# Guess the Binding: Mutations in a Three-Helix Minibinder

The target is a DUF4873 domain-containing protein from Streptomycetaceae.

Target sequence: MGTSSYEGPAMVLAGGLEIRVHAELTAETPRHGQTGWRGTLQAEEAGEDFESMHESHSGRLRLYDGREGAFTVTRAVQGFGRTTLRITGSGSIPF

Starting binder, a minibinder and the first reference: SREEIRRRLIALADRLAESGGDAIDFFFDLMEIAVQLGDEDLFRYINRQMRRYRRRQRRRRARQ

Co-folded model of the target and the binder:
Amino acid sequence: MGTSSYEGPAMVLAGGLEIRVHAELTAETPRHGQTGWRGTLQAEEAGEDFESMHESHSGRLRLYDGREGAFTVTRAVQGFGRTTLRITGSGSIPF
Amino acid sequence: SREEIRRRLIALADRLAESGGDAIDFFFDLMEIAVQLGDEDLFRYINRQMRRYRRRQRRRRARQ
Repeated sequence: MGTSSYEGPAMVLAGGLEIRVHAELTAETPRHGQTGWRGTLQAEEAGEDFESMHESHSGRLRLYDGREGAFTVTRAVQGFGRTTLRITGSGSIPF
Repeated sequence: SREEIRRRLIALADRLAESGGDAIDFFFDLMEIAVQLGDEDLFRYINRQMRRYRRRQRRRRARQ
């Protein structure tokens, strides 16, 4: 019915690494059989650690309270020492 | 000109921030252009407008 959201700190788990990000996520509850969550992730220091996730296009996201969700990367922009990702959830909504 | 392009990108980001449609991919397009131009101030401006857009969409959905 309604839409839940999450805005705040989170951790990207990829390749055995943990990368701190700011996450802005939106979920939609099912109405006509469509479910999902999506959002953007921004890392202030997105050096070589993000390259393994960029290559695989997937990862796990751990929210502030410890809940986790799997995602895929649909868009990435890297520049000025930062990485911004558009992601789509590939499983359960973690918020 | 370069300045005219920058001005048009700012105006486009402003219009996207006010839109009611699904605009996130367009914001990513604009961010890519700002990186290609080497214009960090423009990149940061586009990100601010994207965040405003997302906040507005959350408020609209919450009222429904």

Every structure and every binding outcome below is computed; nothing here has been measured.

## Phenylalanine 28 to tyrosine, phenylalanine 43 to tryptophan, methionine 50 to histidine

Would one anticipate the variant with Tyr28, Trp43 and His50 to bind the target less well than the reference?

Yes, much weaker binding is predicted, and the reference stays as it was. In the reference, the binder's Phe28, on helix 2, packs against the target's Thr40, Arg75, Val77, Thr84, Leu85 and Arg86. Phe43, on helix 3, packs on the target's Phe80, while Met50, also on helix 3, only grazes Thr40. The candidate's model settles on no reliable arrangement, so its new contacts cannot be read. All three mutations arrive together, and the blame cannot be divided among them.

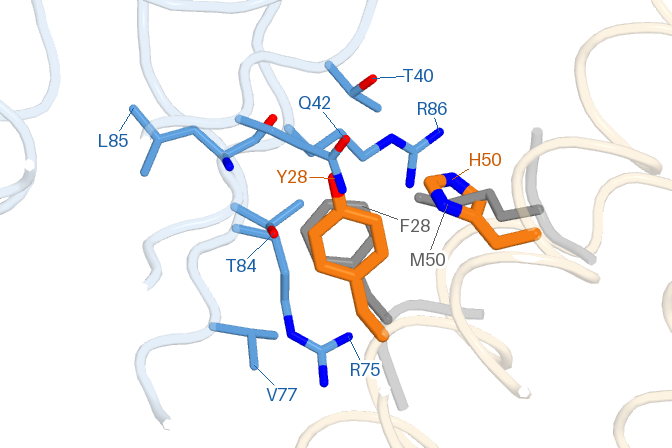
Phenylalanine 28 to tyrosine and methionine 50 to histidine, with the old side chains in gray, the new ones in orange and the target's residues, including Arg75, Val77 and Leu85, in blue. Dashes in these pictures mark polar contacts in a single prediction; some don't hold up in repeat predictions, and the text doesn't count them.

## Leucine 9 to alanine, aspartate 41 to glutamate, asparagine 47 to aspartate

Is the variant with Ala9, Glu41 and Asp47 going to bind the target worse?

No, about equally, by prediction; the reference is kept. Position 9 on helix 1 and position 41 on helix 3 have no lasting contact with the target before or after. The change that shows at the interface is on helix 3, where the binder's Asn47 hydrogen-bonds to the target's Gln42. Asp47 gives that up for a salt bridge with the target's Arg82. One polar contact replaces another, which probably explains the near tie.

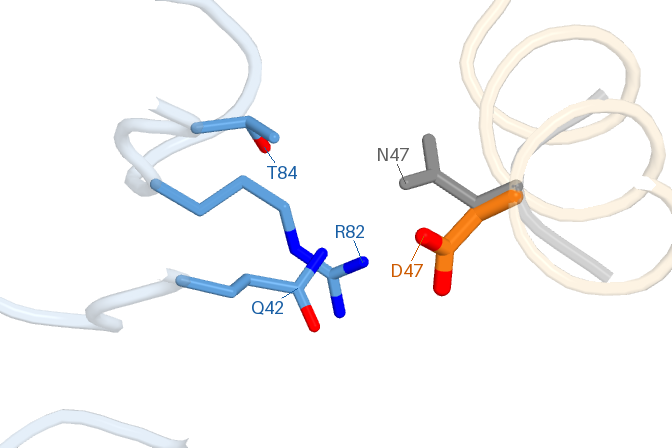
Asparagine 47 to aspartate, shown with the target's Gln42, Arg82 and Thr84.

## Isoleucine 24 to leucine, phenylalanine 28 to tyrosine, glutamate 40 to aspartate

Pick the right word for the predicted binding of the variant with Leu24, Tyr28 and Asp40: stronger or weaker?

Weaker, and by a large predicted margin; the reference does not change. Yet little seems lost. On helix 2, Leu24 still packs on the target's Arg86, as Ile24 does. On helix 3, Asp40 keeps Glu40's packing on the target's Phe80 and adds a salt bridge with Arg82. Tyr28 loses only Thr40 from Phe28's packing partners, and its side chain gains hydrogen bonds to the backbone of the target's Leu85 and Arg86. These contacts do not explain so large a drop. A polar hydroxyl placed where a purely greasy ring sat may be part of it.

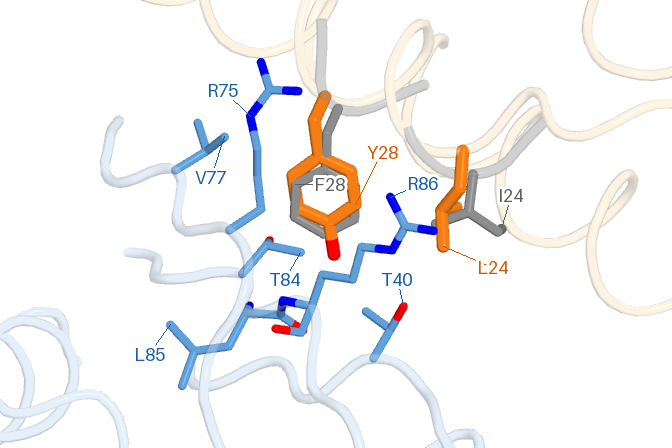
Phenylalanine 28 to tyrosine and isoleucine 24 to leucine, shown with the target's Thr40, Arg75, Val77, Thr84, Leu85 and Arg86.

## Glycine 38 to methionine, aspartate 39 to methionine, arginine 58 to histidine

Hey, Met38, Met39 and His58 together: good idea or bad idea for binding?

Neither, really. Predicted binding holds steady, and the reference carries on unchanged. Positions 38 and 39 lie in the loop between helices 2 and 3, where old and new residues alike only brush the target's Phe80. The larger change is on helix 3: the binder's Arg58 packs on the target's Ser5 and pairs with Glu7, whereas His58 makes no lasting contact. Met31, elsewhere on the binder, also stops packing on the target's Thr84. Arg58's contacts are perhaps worth little in this setting, unless the methionines make up for them.

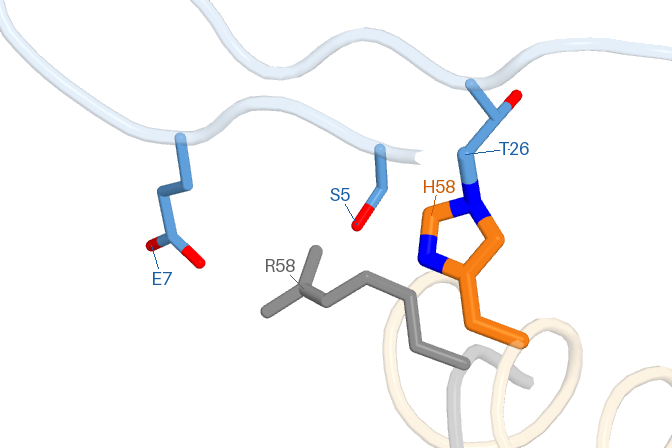
Arginine 58 to histidine, shown with the target's Ser5, Glu7 and Thr26.

## Aspartate 25 to phenylalanine, alanine 34 to glycine, aspartate 39 to glutamate

Would one anticipate the variant with Phe25, Gly34 and Glu39 to bind the target less well than the reference?

Yes, much weaker binding is predicted, so none of these mutations is carried forward. On helix 2, the binder's Asp25 forms salt bridges with the target's Arg75 and Arg86, and its backbone hydrogen-bonds to Arg75. Phe25 merely skims that area. The binder's Asp22 loses its own salt bridge with Arg86, and the binder's Arg54 now sits near that same positive residue. Positions 34 and 39 touch Phe80 only lightly throughout. The likely reason is charge: an uncharged ring cannot form salt bridges with two arginines.

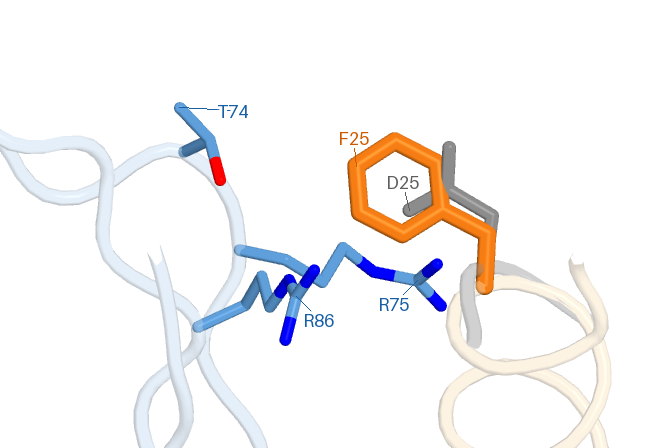
Aspartate 25 to phenylalanine, shown with the target's Thr74, Arg75 and Arg86.

## Aspartate 14 to asparagine, methionine 31 to leucine, arginine 54 to leucine

Is the variant with Asn14, Leu31 and Leu54 going to bind the target worse?

No, about equally, the model predicts, and the reference remains in place. Position 14, on helix 1, never holds a contact. On helix 2, Leu31 packs on the target's Val77 and Thr84 just as Met31 does. On helix 3, Arg54 has a salt bridge with the target's Glu24, packs on it and reaches its backbone with a hydrogen bond; Leu54 only packs, on Glu24 and Thr40. Salt bridges from the binder's Asp22 to Arg86 and Arg58 to Glu7 also vanish, as does Val35's packing on Phe80, while Asn47 gains a hydrogen bond to Thr84 and Arg51 packs on Gln42. Gains and losses may simply offset each other.

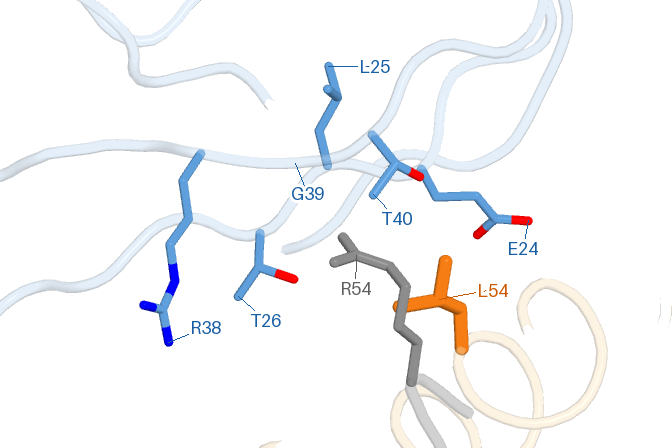
Arginine 54 to leucine, shown with the target's Glu24, Leu25, Thr26, Arg38, Gly39 and Thr40.

## Glutamate 32 to valine, alanine 34 to glycine, arginine 51 to isoleucine

Pick the right word for the predicted binding of the variant with Val32, Gly34 and Ile51: stronger or weaker?

Weaker, by prediction, and the reference stands. On helix 2, the binder's Glu32 packs on the target's Val77 and forms a salt bridge with Arg75; Val32 keeps only the packing. On helix 3, Arg51 pairs with the target's Glu7 and Glu24, while Ile51 just skims Glu24 and Gln42. Gly34 touches Phe80 as faintly as Ala34 does. Met31 also loses Thr84, and Val35 loses Gly79. The plainest inference is that two greasy side chains cannot replace the lost charge pairs, though the two sites are not tested apart.

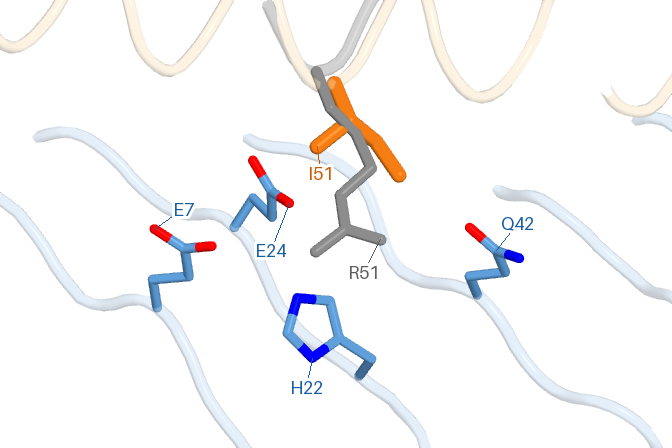
Arginine 51 to isoleucine, shown with the target's Glu7, His22, Glu24 and Gln42.

## Aspartate 25 to histidine, arginine 51 to lysine, arginine 61 to glutamine

Hey, His25, Lys51 and Gln61 together: good idea or bad idea for binding?

Neither; the computed affinity is about the same, and the reference is retained. On helix 2, His25 gives up Asp25's salt bridges with the target's Arg75 and Arg86, but it packs on Arg75 and hydrogen-bonds to it, and the backbone hydrogen bond survives. On helix 3, Lys51 loses Arg51's pairing with Glu7 and Glu24, and Gln61 swaps a salt bridge with the target's Glu28 for packing on Thr3. Asp22 loses Arg86, and Phe28 loses Thr40. Histidine is polar and can still engage Arg75, which may be why position 25 tolerates it.

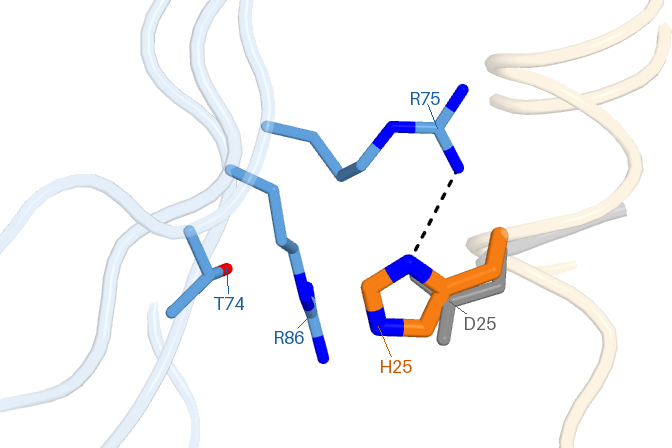
Aspartate 25 to histidine, shown with the target's Thr74, Arg75 and Arg86.

## Phenylalanine 28 to alanine, arginine 44 to alanine, arginine 55 to glutamine

Would one anticipate the variant with Ala28, Ala44 and Gln55 to bind the target less well than the reference?

Yes, far weaker binding is predicted, and the reference is untouched. On helix 2, Phe28 covers a broad patch of the target, from Thr40 and Arg75 to Leu85 and Arg86. On helix 3, the binder's Arg44 lies near the target's Arg82, a like-charged neighbor, and Arg55 pairs with Glu7. The candidate's modelled complex is too uncertain to give any new contacts. Alanine is much smaller than phenylalanine, so lost packing at position 28 is a reasonable suspect, but the other two mutations are not ruled out.

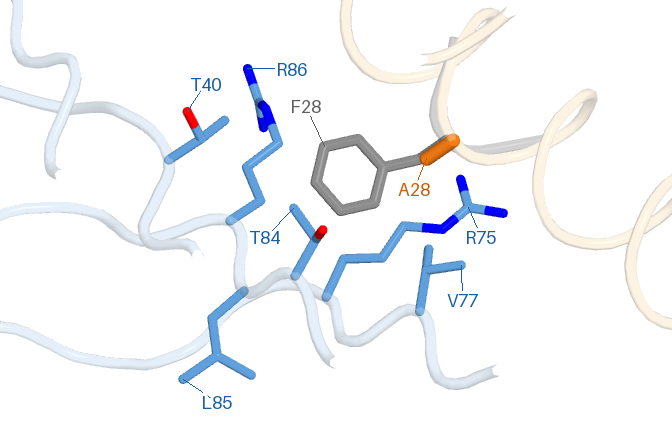
Phenylalanine 28 to alanine, shown with the target's Thr40, Arg75, Val77, Thr84, Leu85 and Arg86.

## Phenylalanine 28 to isoleucine, glutamate 32 to glutamine, arginine 58 to lysine

Is the variant with Ile28, Gln32 and Lys58 going to bind the target worse?

No, about equally, as far as the prediction goes; the reference stays. On helix 2, Ile28 packs on only two of Phe28's partners, the target's Arg75 and Val77. Gln32 keeps Glu32's packing on Val77 but loses the salt bridge with Arg75. On helix 3, Lys58 keeps the pairing with Glu7 and drops Ser5. Nearby, Asp25 trades its backbone hydrogen bond for packing on Arg75 and a salt bridge with Arg38, and Asp29 now packs on Arg75. Isoleucine is still greasy and fairly bulky, which may be enough at position 28.

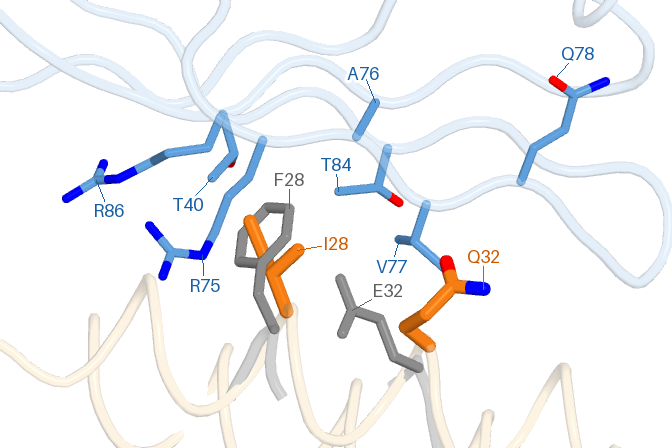
Phenylalanine 28 to isoleucine and glutamate 32 to glutamine, shown with the target's Thr40, Arg75, Ala76, Val77, Gln78, Thr84 and Arg86.

## Aspartate 22 to tryptophan, glutamate 32 to lysine, arginine 55 to asparagine

Pick the right word for the predicted binding of the variant with Trp22, Lys32 and Asn55: stronger or weaker?

Weaker, by a wide predicted margin, so the reference holds. In the loop before helix 2, the binder's Asp22 forms salt bridges with the target's Arg38 and Arg86; Trp22 only grazes Glu28 and Arg38. On helix 2, Lys32 still packs on Val77 but loses Glu32's salt bridge with Arg75. On helix 3, Asn55 drops Arg55's link to Glu7. Further losses include Asp25's backbone hydrogen bond to Arg75. The binder gives up negative charge beside the target's arginines, a probable cause, though no single mutation can be blamed.

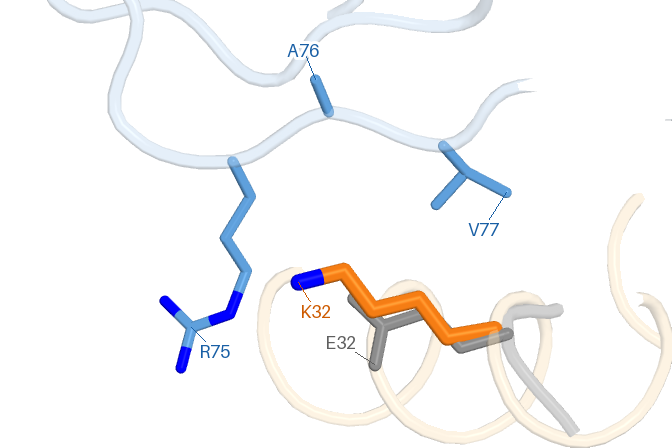
Glutamate 32 to lysine, shown with the target's Arg75, Ala76 and Val77.

## Aspartate 25 to valine, methionine 31 to proline, glycine 38 to tyrosine

Hey, Val25, Pro31 and Tyr38 together: good idea or bad idea for binding?

Bad idea; predicted binding drops sharply, and the reference is unchanged. On helix 2, Val25 has no lasting contact where Asp25 pairs with the target's Arg75 and Arg86, and Pro31 only grazes Val77 where Met31 packs on it and Thr84. In the loop, Tyr38 brushes Phe80 much as Gly38 does. The whole binder also shifts on the target, and Asp22, Arg51 and Arg54 each lose a polar contact. Proline fits poorly inside a helix, which may contribute to the shift, but the mutations are not separated.

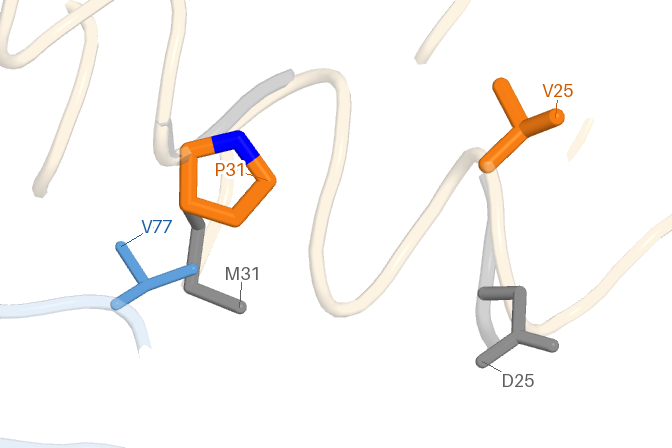
Aspartate 25 to valine and methionine 31 to proline, with the old binder laid onto the new pose, shown with the target's Val77.

## Aspartate 29 to tyrosine, glutamate 40 to leucine, arginine 44 to lysine

Would one anticipate the variant with Tyr29, Leu40 and Lys44 to bind the target less well than the reference?

Yes, weaker binding is predicted, and the reference remains. On helix 2, the binder's Asp29 has a salt bridge with the target's Arg75, which Tyr29 barely meets. On helix 3, Leu40 packs on Phe80 as Glu40 does, and Lys44 stays as close to the like-charged Arg82 as Arg44. Asp25 packs on Arg75 but loses its backbone hydrogen bond there. The lost charge pair at position 29 is the clearest change, and so a likely contributor.

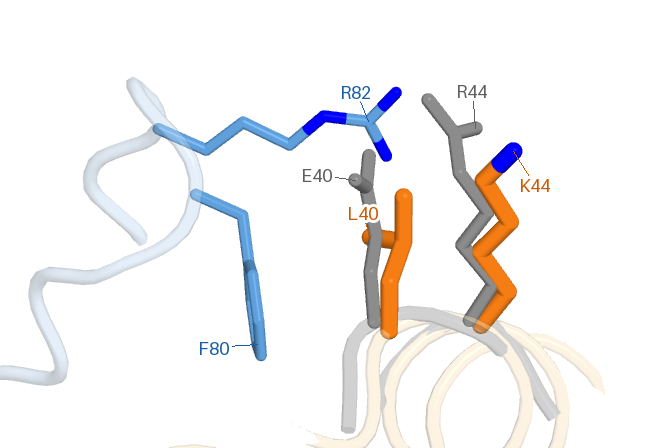
Glutamate 40 to leucine and arginine 44 to lysine, shown with the target's Phe80 and Arg82.

## Phenylalanine 28 to tyrosine, methionine 50 to tyrosine, arginine 54 to lysine

Is the variant with Tyr28, Tyr50 and Lys54 going to bind the target worse?

Yes, much worse, the model predicts; the reference is kept. On helix 2, Tyr28 packs on the target's Arg75, Val77, Thr84 and Arg86 but loses Thr40 and Leu85. On helix 3, Tyr50 grazes Thr40 as Met50 does, and Lys54 keeps the salt bridge with Glu24 while losing Arg54's packing and its hydrogen bond to Glu24's backbone. Contacts from Asp22 to Arg86, Met31 to Thr84 and Arg61 to Glu28 go too. Tyrosine's added polarity may again suit this greasy spot poorly, but its companions could share the cost.

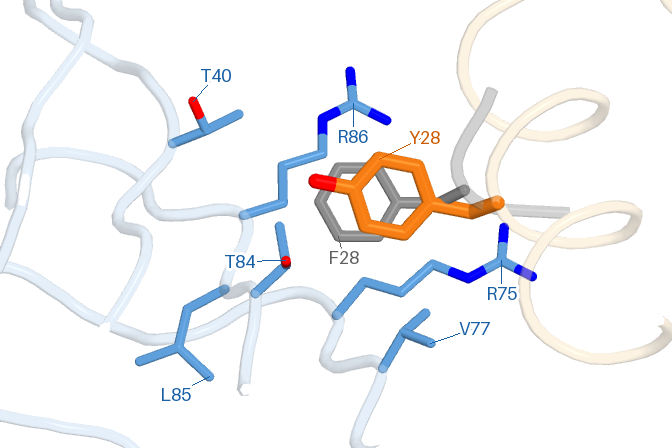
Phenylalanine 28 to tyrosine, shown with the target's Thr40, Arg75, Val77, Thr84, Leu85 and Arg86.

## Glutamate 32 to asparagine, asparagine 47 to aspartate, arginine 54 to glutamine

Pick the right word for the predicted binding of the variant with Asn32, Asp47 and Gln54: stronger or weaker?

Stronger, by prediction, so all three mutations are carried forward in a new reference. On helix 2, Asn32 keeps the packing on the target's Val77 but loses the salt bridge with Arg75. On helix 3, Asp47 holds the hydrogen bond to Gln42 and adds a salt bridge with Arg82. Gln54 gives up Arg54's charge pairing with Glu24, still packs there, and hydrogen-bonds to Thr40. Phe28 now also packs on Ala76, and Phe43 on Val77, while Met31, Arg51 and Arg58 each lose a contact. With gains and losses this mixed, the contacts do not show which mutation helps.

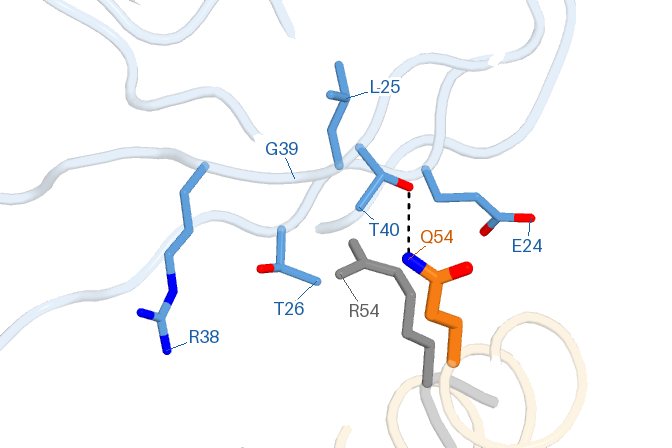
Arginine 54 to glutamine, shown with the target's Glu24, Leu25, Thr26, Arg38, Gly39 and Thr40.

## Arginine 44 to glutamate, arginine 51 to glycine, arginine 58 to tyrosine

Hey, Glu44, Gly51 and Tyr58 together, all on helix 3: good idea or bad idea for binding?

Bad idea; binding is predicted to weaken, and the reference keeps Arg44, Arg51 and Arg58. Some contacts do improve. Glu44 forms a salt bridge with the target's Arg82, which Arg44 only crowds with like charge. Tyr58 loses Arg58's pairing with Glu24 but packs on Ser5, Glu24, Leu25 and Thr26 and hydrogen-bonds to Leu25's backbone. Arg51, however, hydrogen-bonds to Gln42 in the reference, and Gly51 reaches nothing. Having no side chain there may outweigh the gains, though that is only an inference.

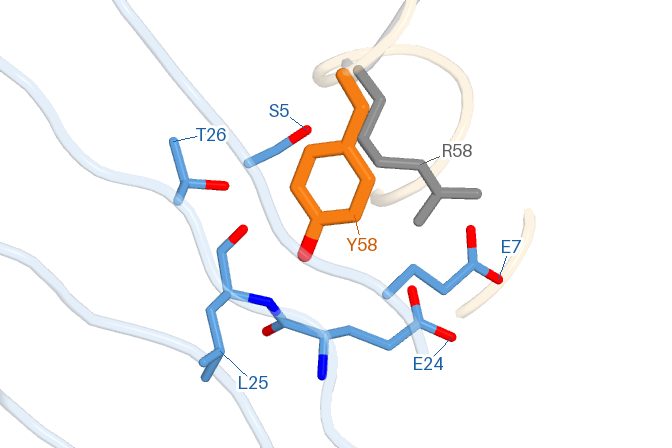
Arginine 58 to tyrosine, shown with the target's Ser5, Glu7, Glu24, Leu25 and Thr26.

## Asparagine 32 to glutamate, phenylalanine 43 to histidine, aspartate 47 to asparagine

Would one anticipate the variant with Glu32, His43 and Asn47 to bind the target less well than the reference?

No; better binding is predicted, and this candidate becomes the reference. Two mutations restore starting residues: Glu32, on helix 2, regains its salt bridge with the target's Arg75 while still packing on Val77, and Asn47, on helix 3, keeps the hydrogen bond to Gln42 without Asp47's link to Arg82. The new residue is His43, on helix 3, which packs on Phe80 and Arg82, where Phe43 packs on Phe80 and Val77. Arg51 also reaches His22. The restored charge pair at position 32 may help, but the three effects are not separated.

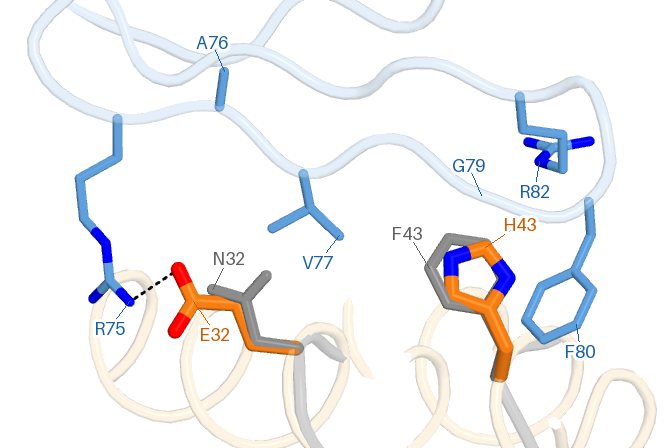
Phenylalanine 43 to histidine and asparagine 32 to glutamate, shown with the target's Arg75, Ala76, Val77, Gly79, Phe80 and Arg82.

## The design that comes out on top

This last candidate is the overall best, and is predicted to bind far better than the starting design. It differs from the start at just two positions, with His43 for phenylalanine and Gln54 for arginine.

Final binder: SREEIRRRLIALADRLAESGGDAIDFFFDLMEIAVQLGDEDLHRYINRQMRRYQRRQRRRRARQ

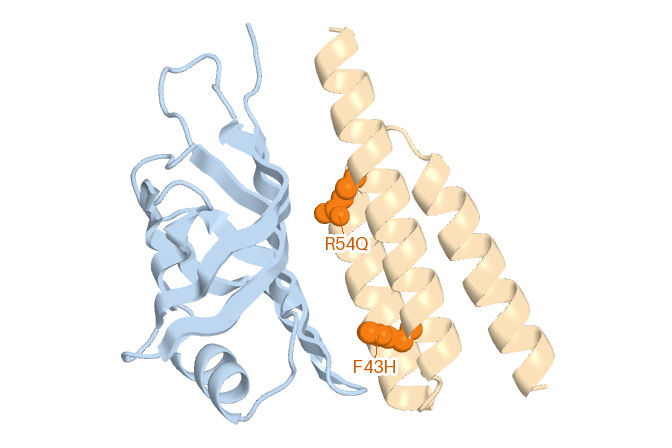
The whole final complex, with the target in pale blue, the binder in pale orange and the side chains that differ from the start as orange spheres.

## What this target wants from a binder

The predictions favor acidic side chains on the binder facing the target's arginines. Asp22, Asp25 and Asp29 meet Arg38, Arg75 and Arg86, and bulky or greasy replacements appear only in candidates predicted to bind less well. Histidine is tolerated at position 25. Position 32 is more forgiving: glutamate serves well and neutral polar residues can pass, but valine and lysine both appear in combinations with a predicted loss.

Position 28 wants a greasy side chain of some size. Phenylalanine is the safe choice and isoleucine seems acceptable, while tyrosine is predicted to fare badly in all three of its combinations and alanine in its only one. Position 31 accepts methionine or leucine; proline is best avoided.

On helix 3, histidine at position 43 and glutamine at position 54 belong to the best predicted design, though neither is tested alone. Position 47 works as asparagine or aspartate. Position 51 favors a long, positively charged side chain near the target's Glu24 and Gln42, with isoleucine and glycine both found in candidates predicted to lose affinity. Position 58 tolerates lysine or histidine in place of arginine, while its tyrosine comes only in a combination with a predicted drop.

Finally, a new contact is no guarantee. Several candidates gain a salt bridge or hydrogen bond and are still predicted to bind less well, so each mutation needs judging by what it gives up as well as what it adds.